# Shaping a minibinder against a YCII-related protein

The target is a YCII-related domain-containing protein from Oceanicola sp. D3, and the sequence used here may be one domain of it.

Target sequence: MTAPIPTKRSATRKSQPLPRSASRSMTLTWRERSRKCWHDHSTHRAWPMKIWALISKPLVEREAYLHRLPEHLARQAELEAQGVLLAAGPLLDVEGNKTGAGLMLLRAETAEAAHDIAAEDPLHKDGFRSFELSEWTLKEGTLLAAFGCEPRGQ

The site is helical and lies mainly between target residues R62 and E80. L66, L69, P70, L73 and A74 offer nonpolar surface, among polar and charged neighbours such as H67, R68, E71 and E78.

The starting minibinder has 91 residues: GKLSYNPAKLLLIAFKYGMSEEDMKKYIEWVKEELKKMPEKERKKYVEKFKKEAPEKKKEFIKEVKKKGVKNPEAYIELFKKLDRVVMSFE

Predicted starting complex, target first:
Amino acid sequence: MTAPIPTKRSATRKSQPLPRSASRSMTLTWRERSRKCWHDHSTHRAWPMKIWALISKPLVEREAYLHRLPEHLARQAELEAQGVLLAAGPLLDVEGNKTGAGLMLLRAETAEAAHDIAAEDPLHKDGFRSFELSEWTLKEGTLLAAFGCEPRGQ
Amino acid sequence: GKLSYNPAKLLLIAFKYGMSEEDMKKYIEWVKEELKKMPEKERKKYVEKFKKEAPEKKKEFIKEVKKKGVKNPEAYIELFKKLDRVVMSFE
């Protein structure tokens, strides 16, 4: 267990209109999605989903959103139980000082899905913190098997 | 709304993640202010759900306080009682 994570805040995915997924995803039936779920949970640790690095940074002082931390943490626990939140923790600078930033590693099939997961965090949704999202392609290291990524050179 | 979770659950989470007693009090005051703002119909549903769930959540909270071995467990148990009084004041 790490020290309590100073929590992230939201908001600023962008002031632009949300990019809309193609209507394609809206036309998938629940049967099609259900069949995929039925096939793989019992035997495959590494589902074909991408890993996303989310950097969250405060837009206001921690005191302004401190009262929302329990709600944020409850959401984090739910995401962890779902297998969506792979890891999370504060980022310190090289001298060990708090920066207010946090890193989260998320499992999601698409950039839009990852964005929606991040944007629904109450600290992001209500404008206390911003976030930046990047796909993290883990190419080497001892965590490859745990995250289901292909080894470099393979 | 902003009060989408049961506040008894959230107080338990706050304790488990090491929020200070002072900060947990601030959370409870925030719950009070949000309930004041809440539309009457929504507030009644929220309070009724809390009333049904609070006894079990209190048992969980006390169990976690004892498990953690804090120096003054009664101070934390009193925080739960405070939350209960705040929410039930809107009944």

All structures and binding effects described here are computed, and none has been measured. Each step mutates the best design so far, called the reference, and is judged against it.

## Around the target's E71, A74 and E78

Step 1. Binder Y5 lies against target E71, A74 and E78 and hydrogen-bonds to E78, while M24 in binder helix 2 has no steady target contact. What follows from Y5→R with M24→L?

Prediction: The pair improves binding and becomes the reference. R5 forms a salt bridge with target E78, binder K9 loses its own, and L24 stays off the target. Binder M19 also gains contact with target L69 and L73, and binder K26 with L66. Arginine plausibly suits this acidic patch, although neither mutation is tested alone.

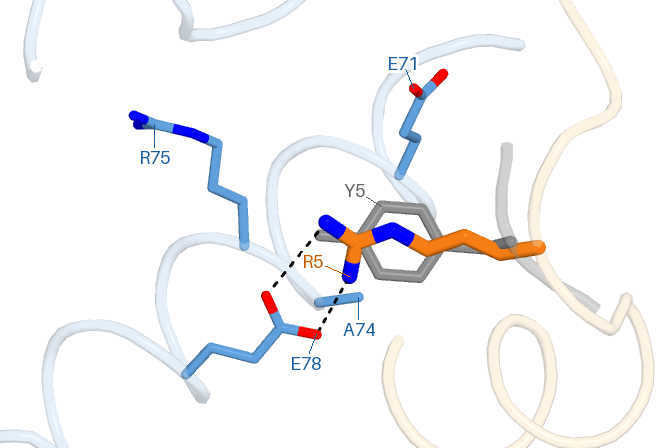
Y5→R with target E71, A74, R75 and E78, showing the old side chain in gray, the new one in orange and target residues in blue. Only one of the repeated predictions is pictured each time, with dashes for its possible hydrogen bonds; only those that persist from model to model count as bonds in the text.

Step 2. K9, in binder helix 1, now has no steady partner on the target. What does K9→Y do?

Prediction: This mutation is expected to make a stronger binder, and it is carried forward. Y9 rests on target A74, binder R5 adds a backbone hydrogen bond to E71, and binder Y27 reaches H67. Alanine's small side chain probably leaves room for an aromatic ring to cover the helix surface.

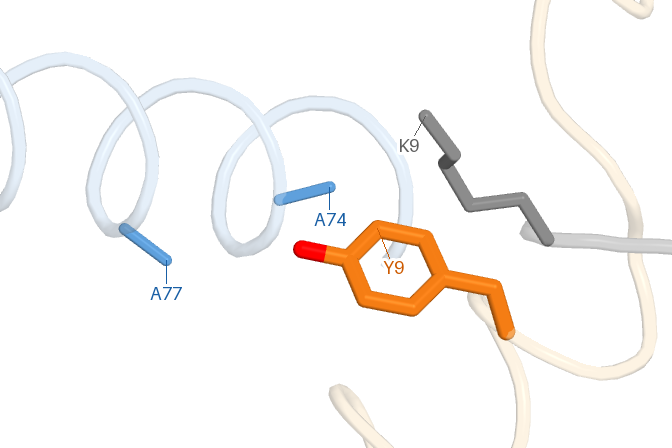
K9→Y with target A74 and A77.

## The binder's second helix and the loop before it

Step 3. Binder G18 sits in the loop after helix 1 and makes no lasting target contact. How does G18→V fare?

Prediction: The result is a large predicted loss. V18 finds no partner either, yet binder K2 loses its backbone hydrogen bond to target R68, and binder R5 loses both its backbone bond and its packing with E71. The turn may need a backbone shape that glycine adopts easily and valine resists, with effects that spread through the interface.

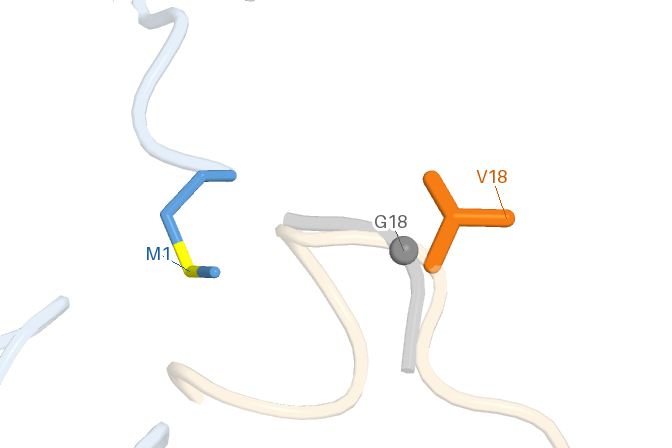
G18→V with target M1.

Step 4. Binder loop residue S20 does not engage the target, while K26 in helix 2 leans on target L66. What comes of S20→Y with K26→E?

Prediction: Modelled binding is essentially unchanged, so the reference stays. Y20 gains no contact, and E26 still meets L66. That contact may depend on the carbon stretch both side chains share more than on their charge.

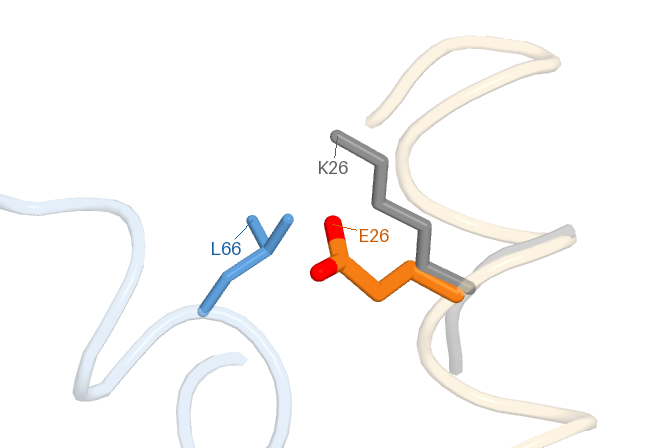
K26→E with target L66.

Step 5. Further along helix 2, binder W30 lies across target H67 and R68. What is the effect of W30→Q?

Prediction: The mutation is predicted to destabilize the complex and is dropped. Q30 keeps contact with H67 but not R68. The backbone hydrogen bonds from binder K2 to R68 and from binder R5 to E71 disappear, as does R5's packing there. The broad indole ring likely supports target R68 and the binder's N-terminal loop in a way glutamine cannot.

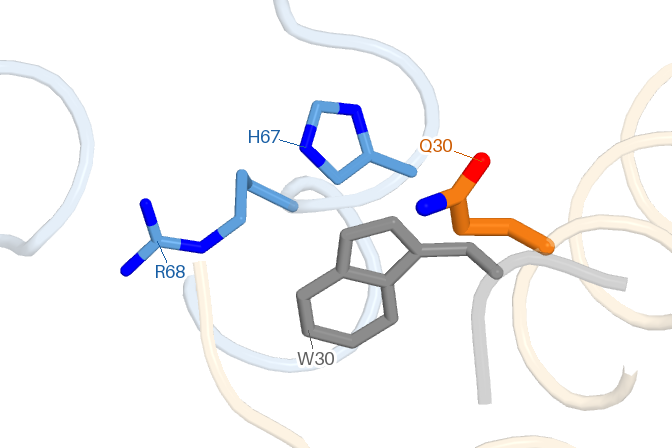
W30→Q with target H67 and R68.

## Along the target helix from H67 to E78

Step 6. Binder K2 has a backbone hydrogen bond to target R68, and I13 in helix 1 sits against target L73 and A74. What happens with K2→E and I13→M?

Prediction: No clear gain or loss is expected, and neither mutation is kept. The binder shifts position. E2 forms a salt bridge with R68 but approaches the like charge of target D126, and M13 retains only A74. Binder Y9 and Y17 gain hydrogen bonds to target E78 and E80 respectively, while binder S4 and R5 lose hydrogen bonds to E71. These exchanges may roughly cancel.

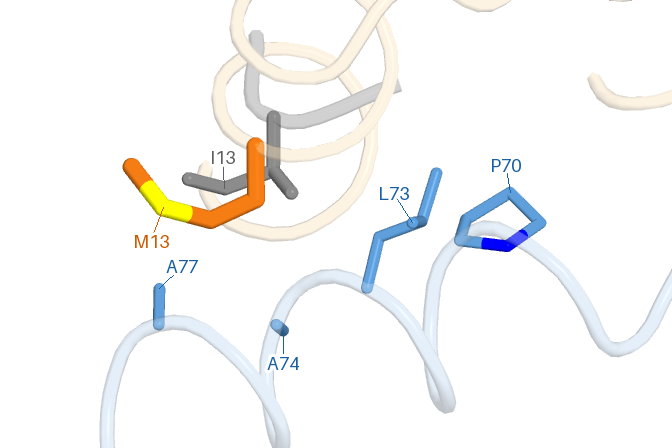
I13→M with target P70, L73, A74 and A77.

Step 7. Binder Y27 touches target H67 and P70, one helical turn from W30 on target H67 and R68. How does the complex respond to Y27→K with W30→Y?

Prediction: A much weaker binder is expected. The variant cannot be placed reliably on the target, so its contacts are unknown. Exchanging one ring for a flexible, charged chain and shrinking the other probably erodes an aromatic surface, but the two effects cannot be separated.

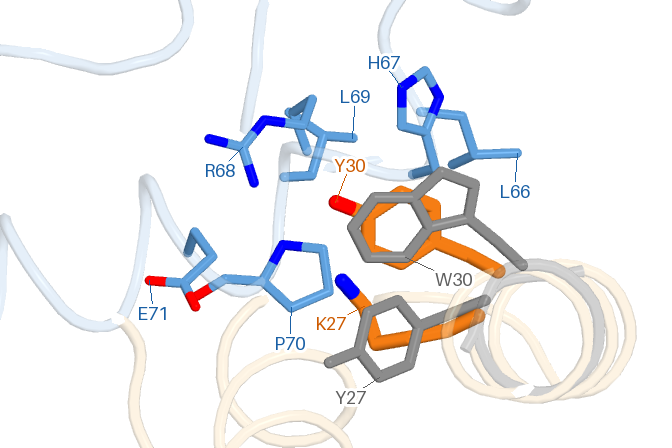
Y27→K and W30→Y, with the variant laid onto the reference's pose beside target L66 through E71.

Step 8. Binder R5 makes salt bridges with target E71 and E78, lies along E71 and A74, and has a backbone hydrogen bond to E71. Binder G18 has no steady partner. What do R5→Q and G18→L bring?

Prediction: Together they are predicted to impair binding severely. Q5 only grazes E71 and A74, L18 makes no lasting contact, and target R68 loses its backbone bond with binder K2 and its packing with W30. Neutral glutamine cannot form salt bridges, though step 3 suggests that replacing the glycine could be costly by itself.

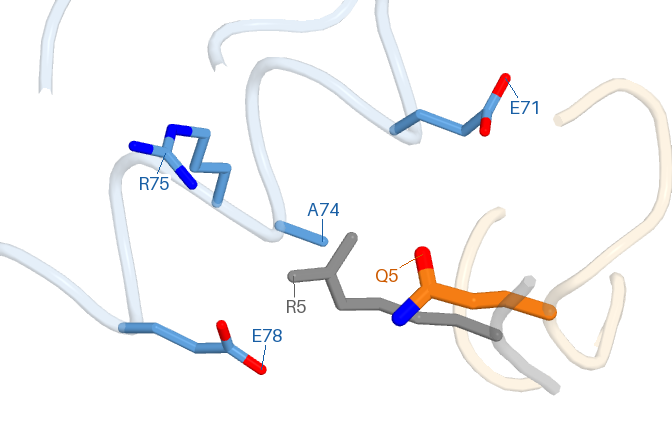
R5→Q with target E71, A74, R75 and E78.

Step 9. Binder Y27 still rests on target H67 and P70, whereas K57 in helix 3 is off the interface. What results from Y27→W with K57→Y?

Prediction: This pair is predicted to stabilize the complex and becomes the reference. W27 meets the same target residues, and Y57 meets none. Binder K2 now also presses against target R68, and binder R5 against R75. The larger ring may cover H67 and P70 more fully, but an indirect contribution from Y57 cannot be excluded.

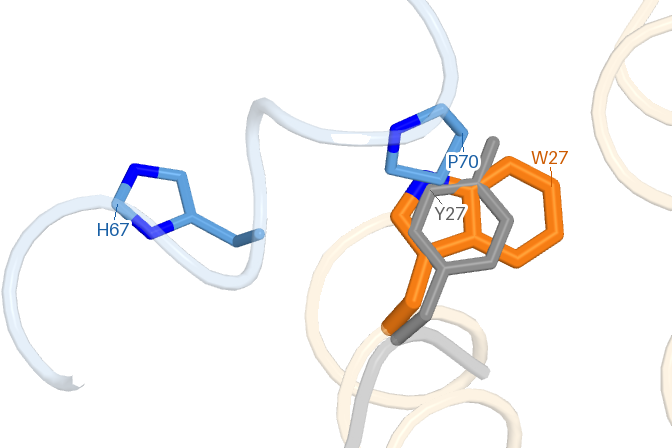
Y27→W with target H67 and P70.

## The scaffold behind the interface

Step 10. Neither binder E33 in helix 2 nor binder K71 in a later loop holds a target contact. What do E33→K and K71→P do?

Prediction: Computed binding stays about level, and the reference is retained. Neither new residue engages the target, which may be why a charge reversal and a stiffer loop make little difference.

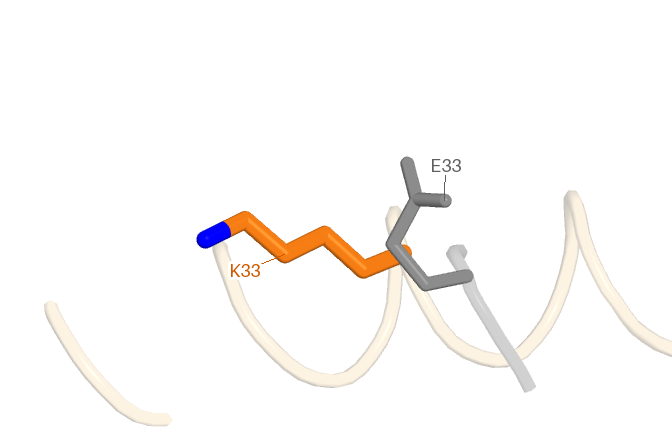
E33→K, with no target residue near enough to draw.

Step 11. E48, in binder helix 3, also lacks a steady target partner. How does E48→A compare?

Prediction: The variant is expected to bind about as well and is not adopted. A48 makes no contact either, and alanine generally fits helices, so the scaffold is probably undisturbed.

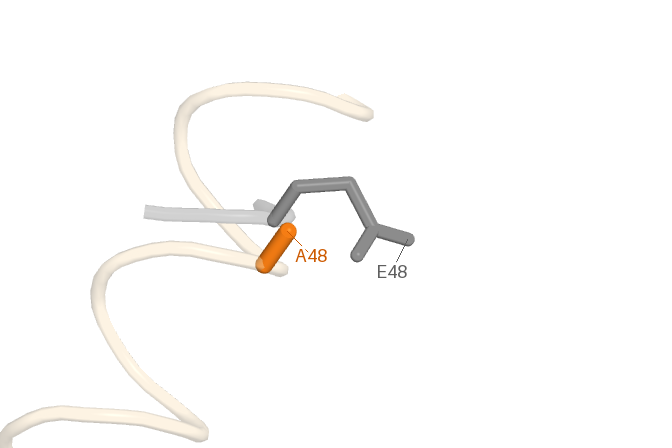
E48→A, with no target residue within drawing range.

## The binder's N-terminal face and its supporting helices

Step 12. Binder K2 lies against target R68 and shares a backbone hydrogen bond with it, while L10 in helix 1 covers target P70 and E71. What follows from K2→V with L10→R?

Prediction: The complex is predicted to be strongly destabilized. V2 lets go of the target, and R10 still touches P70 and E71 in a shifted pose. Binder Y17 gains a hydrogen bond to target E80, but binder S4 and R5 lose hydrogen bonds to E71. A long, charged side chain may fit poorly over proline, and the lost R68 contact could also matter.

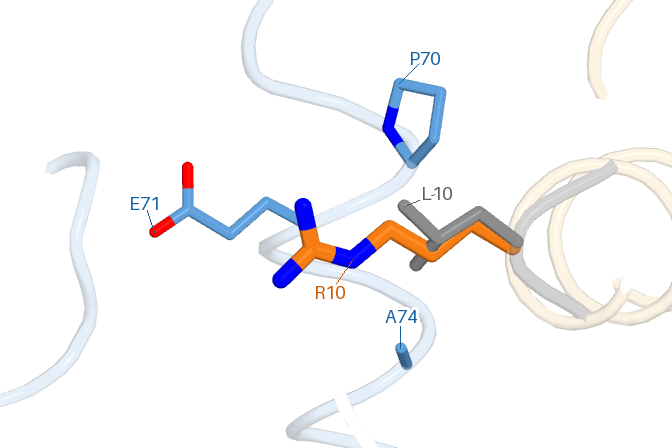
L10→R with target P70, E71 and A74, the old binder laid onto the new pose.

Step 13. Binder E33 remains free of the target in the reference. What does E33→K do alone?

Prediction: There is no appreciable predicted change, and the mutation is left out. K33 finds no partner. In line with step 10, the charge here seems to matter little.

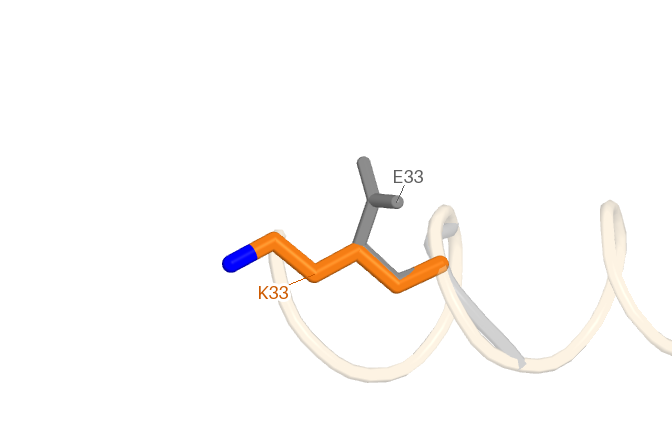
E33→K, with the old binder laid onto the new pose and no target residue close enough to show.

Step 14. V86, in binder helix 4, has no regular contact with the target. What is the effect of V86→I?

Prediction: Modelled binding is much the same, so V86 stays. I86 is also outside the interface, and the scaffold apparently accommodates this similar, slightly larger side chain.

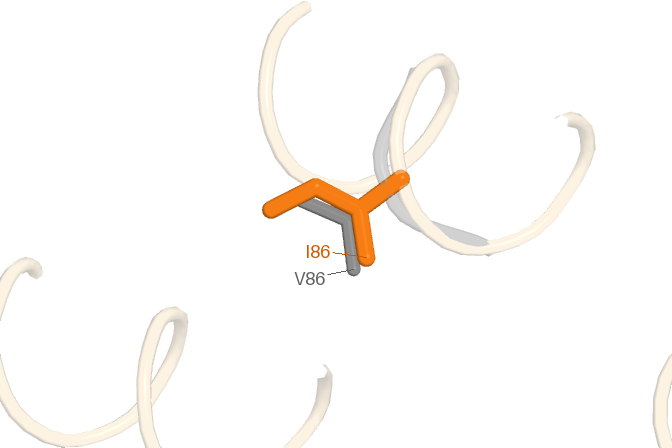
V86→I, with the old binder laid onto the new pose and no target residue in range.

Step 15. Binder R5 runs along target E71, A74 and R75, with salt bridges to E71 and E78 and a backbone hydrogen bond to E71. Y17 in binder helix 1 touches target L73. How do R5→K and Y17→I fare?

Prediction: They bring a large predicted loss, and the reference stands. K5 keeps only the E78 salt bridge, while I17 still meets L73. This suggests that positive charge alone cannot replace arginine's reach and broad guanidinium group, although losing the tyrosine ring may contribute.

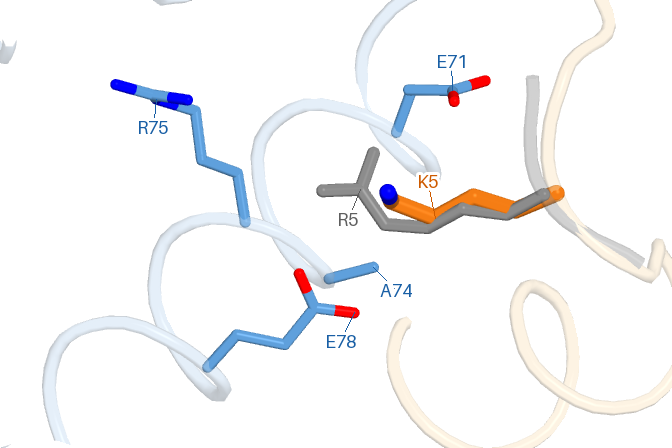
R5→K with target E71, A74, R75 and E78.

## The whole interface

The best design is the reference from step 9, carrying Y5→R, K9→Y, M24→L, Y27→W and K57→Y. It is expected to be a much stronger binder than the starting design, and its interface is modelled with confidence.

Final sequence: GKLSRNPAYLLLIAFKYGMSEEDLKKWIEWVKEELKKMPEKERKKYVEKFKKEAPEYKKEFIKEVKKKGVKNPEAYIELFKKLDRVVMSFE

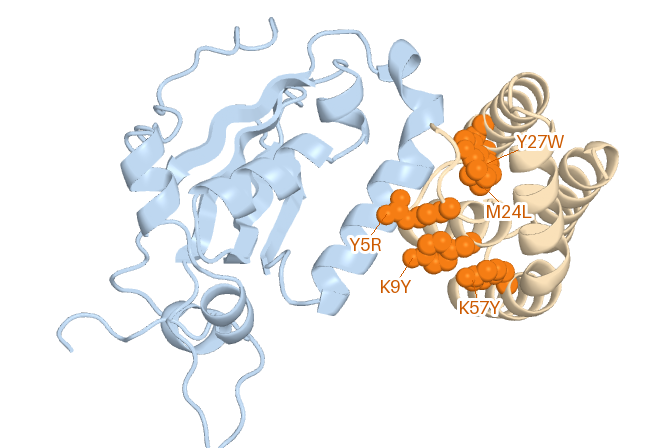
The final complex, with the target in pale blue, the binder in pale orange and side chains that differ from the start as orange spheres.

The predictions favor a nonpolar centre flanked by specific polar contacts. Binder L10, I13, A14, Y17 and M19 cover the patch around target P70 and L73, and tyrosine at binder position 9 extends that cover over A74. Large aromatics at binder positions 27 and 30 suit target H67, R68 and P70, with tryptophan at both in the best design.

Among the polar contacts, the predictions favor arginine at binder position 5, bridging target E71 and E78. Binder K2 and S4 add hydrogen bonds to target R68 and E71 respectively, and binder D23 pairs with target R62.

They argue most directly against replacing binder G18 with a bulky residue or stripping the ring from position 30. Less certainly, because the mutations come in pairs, they disfavor positive charge at positions 10 and 27, and glutamine or lysine in place of R5.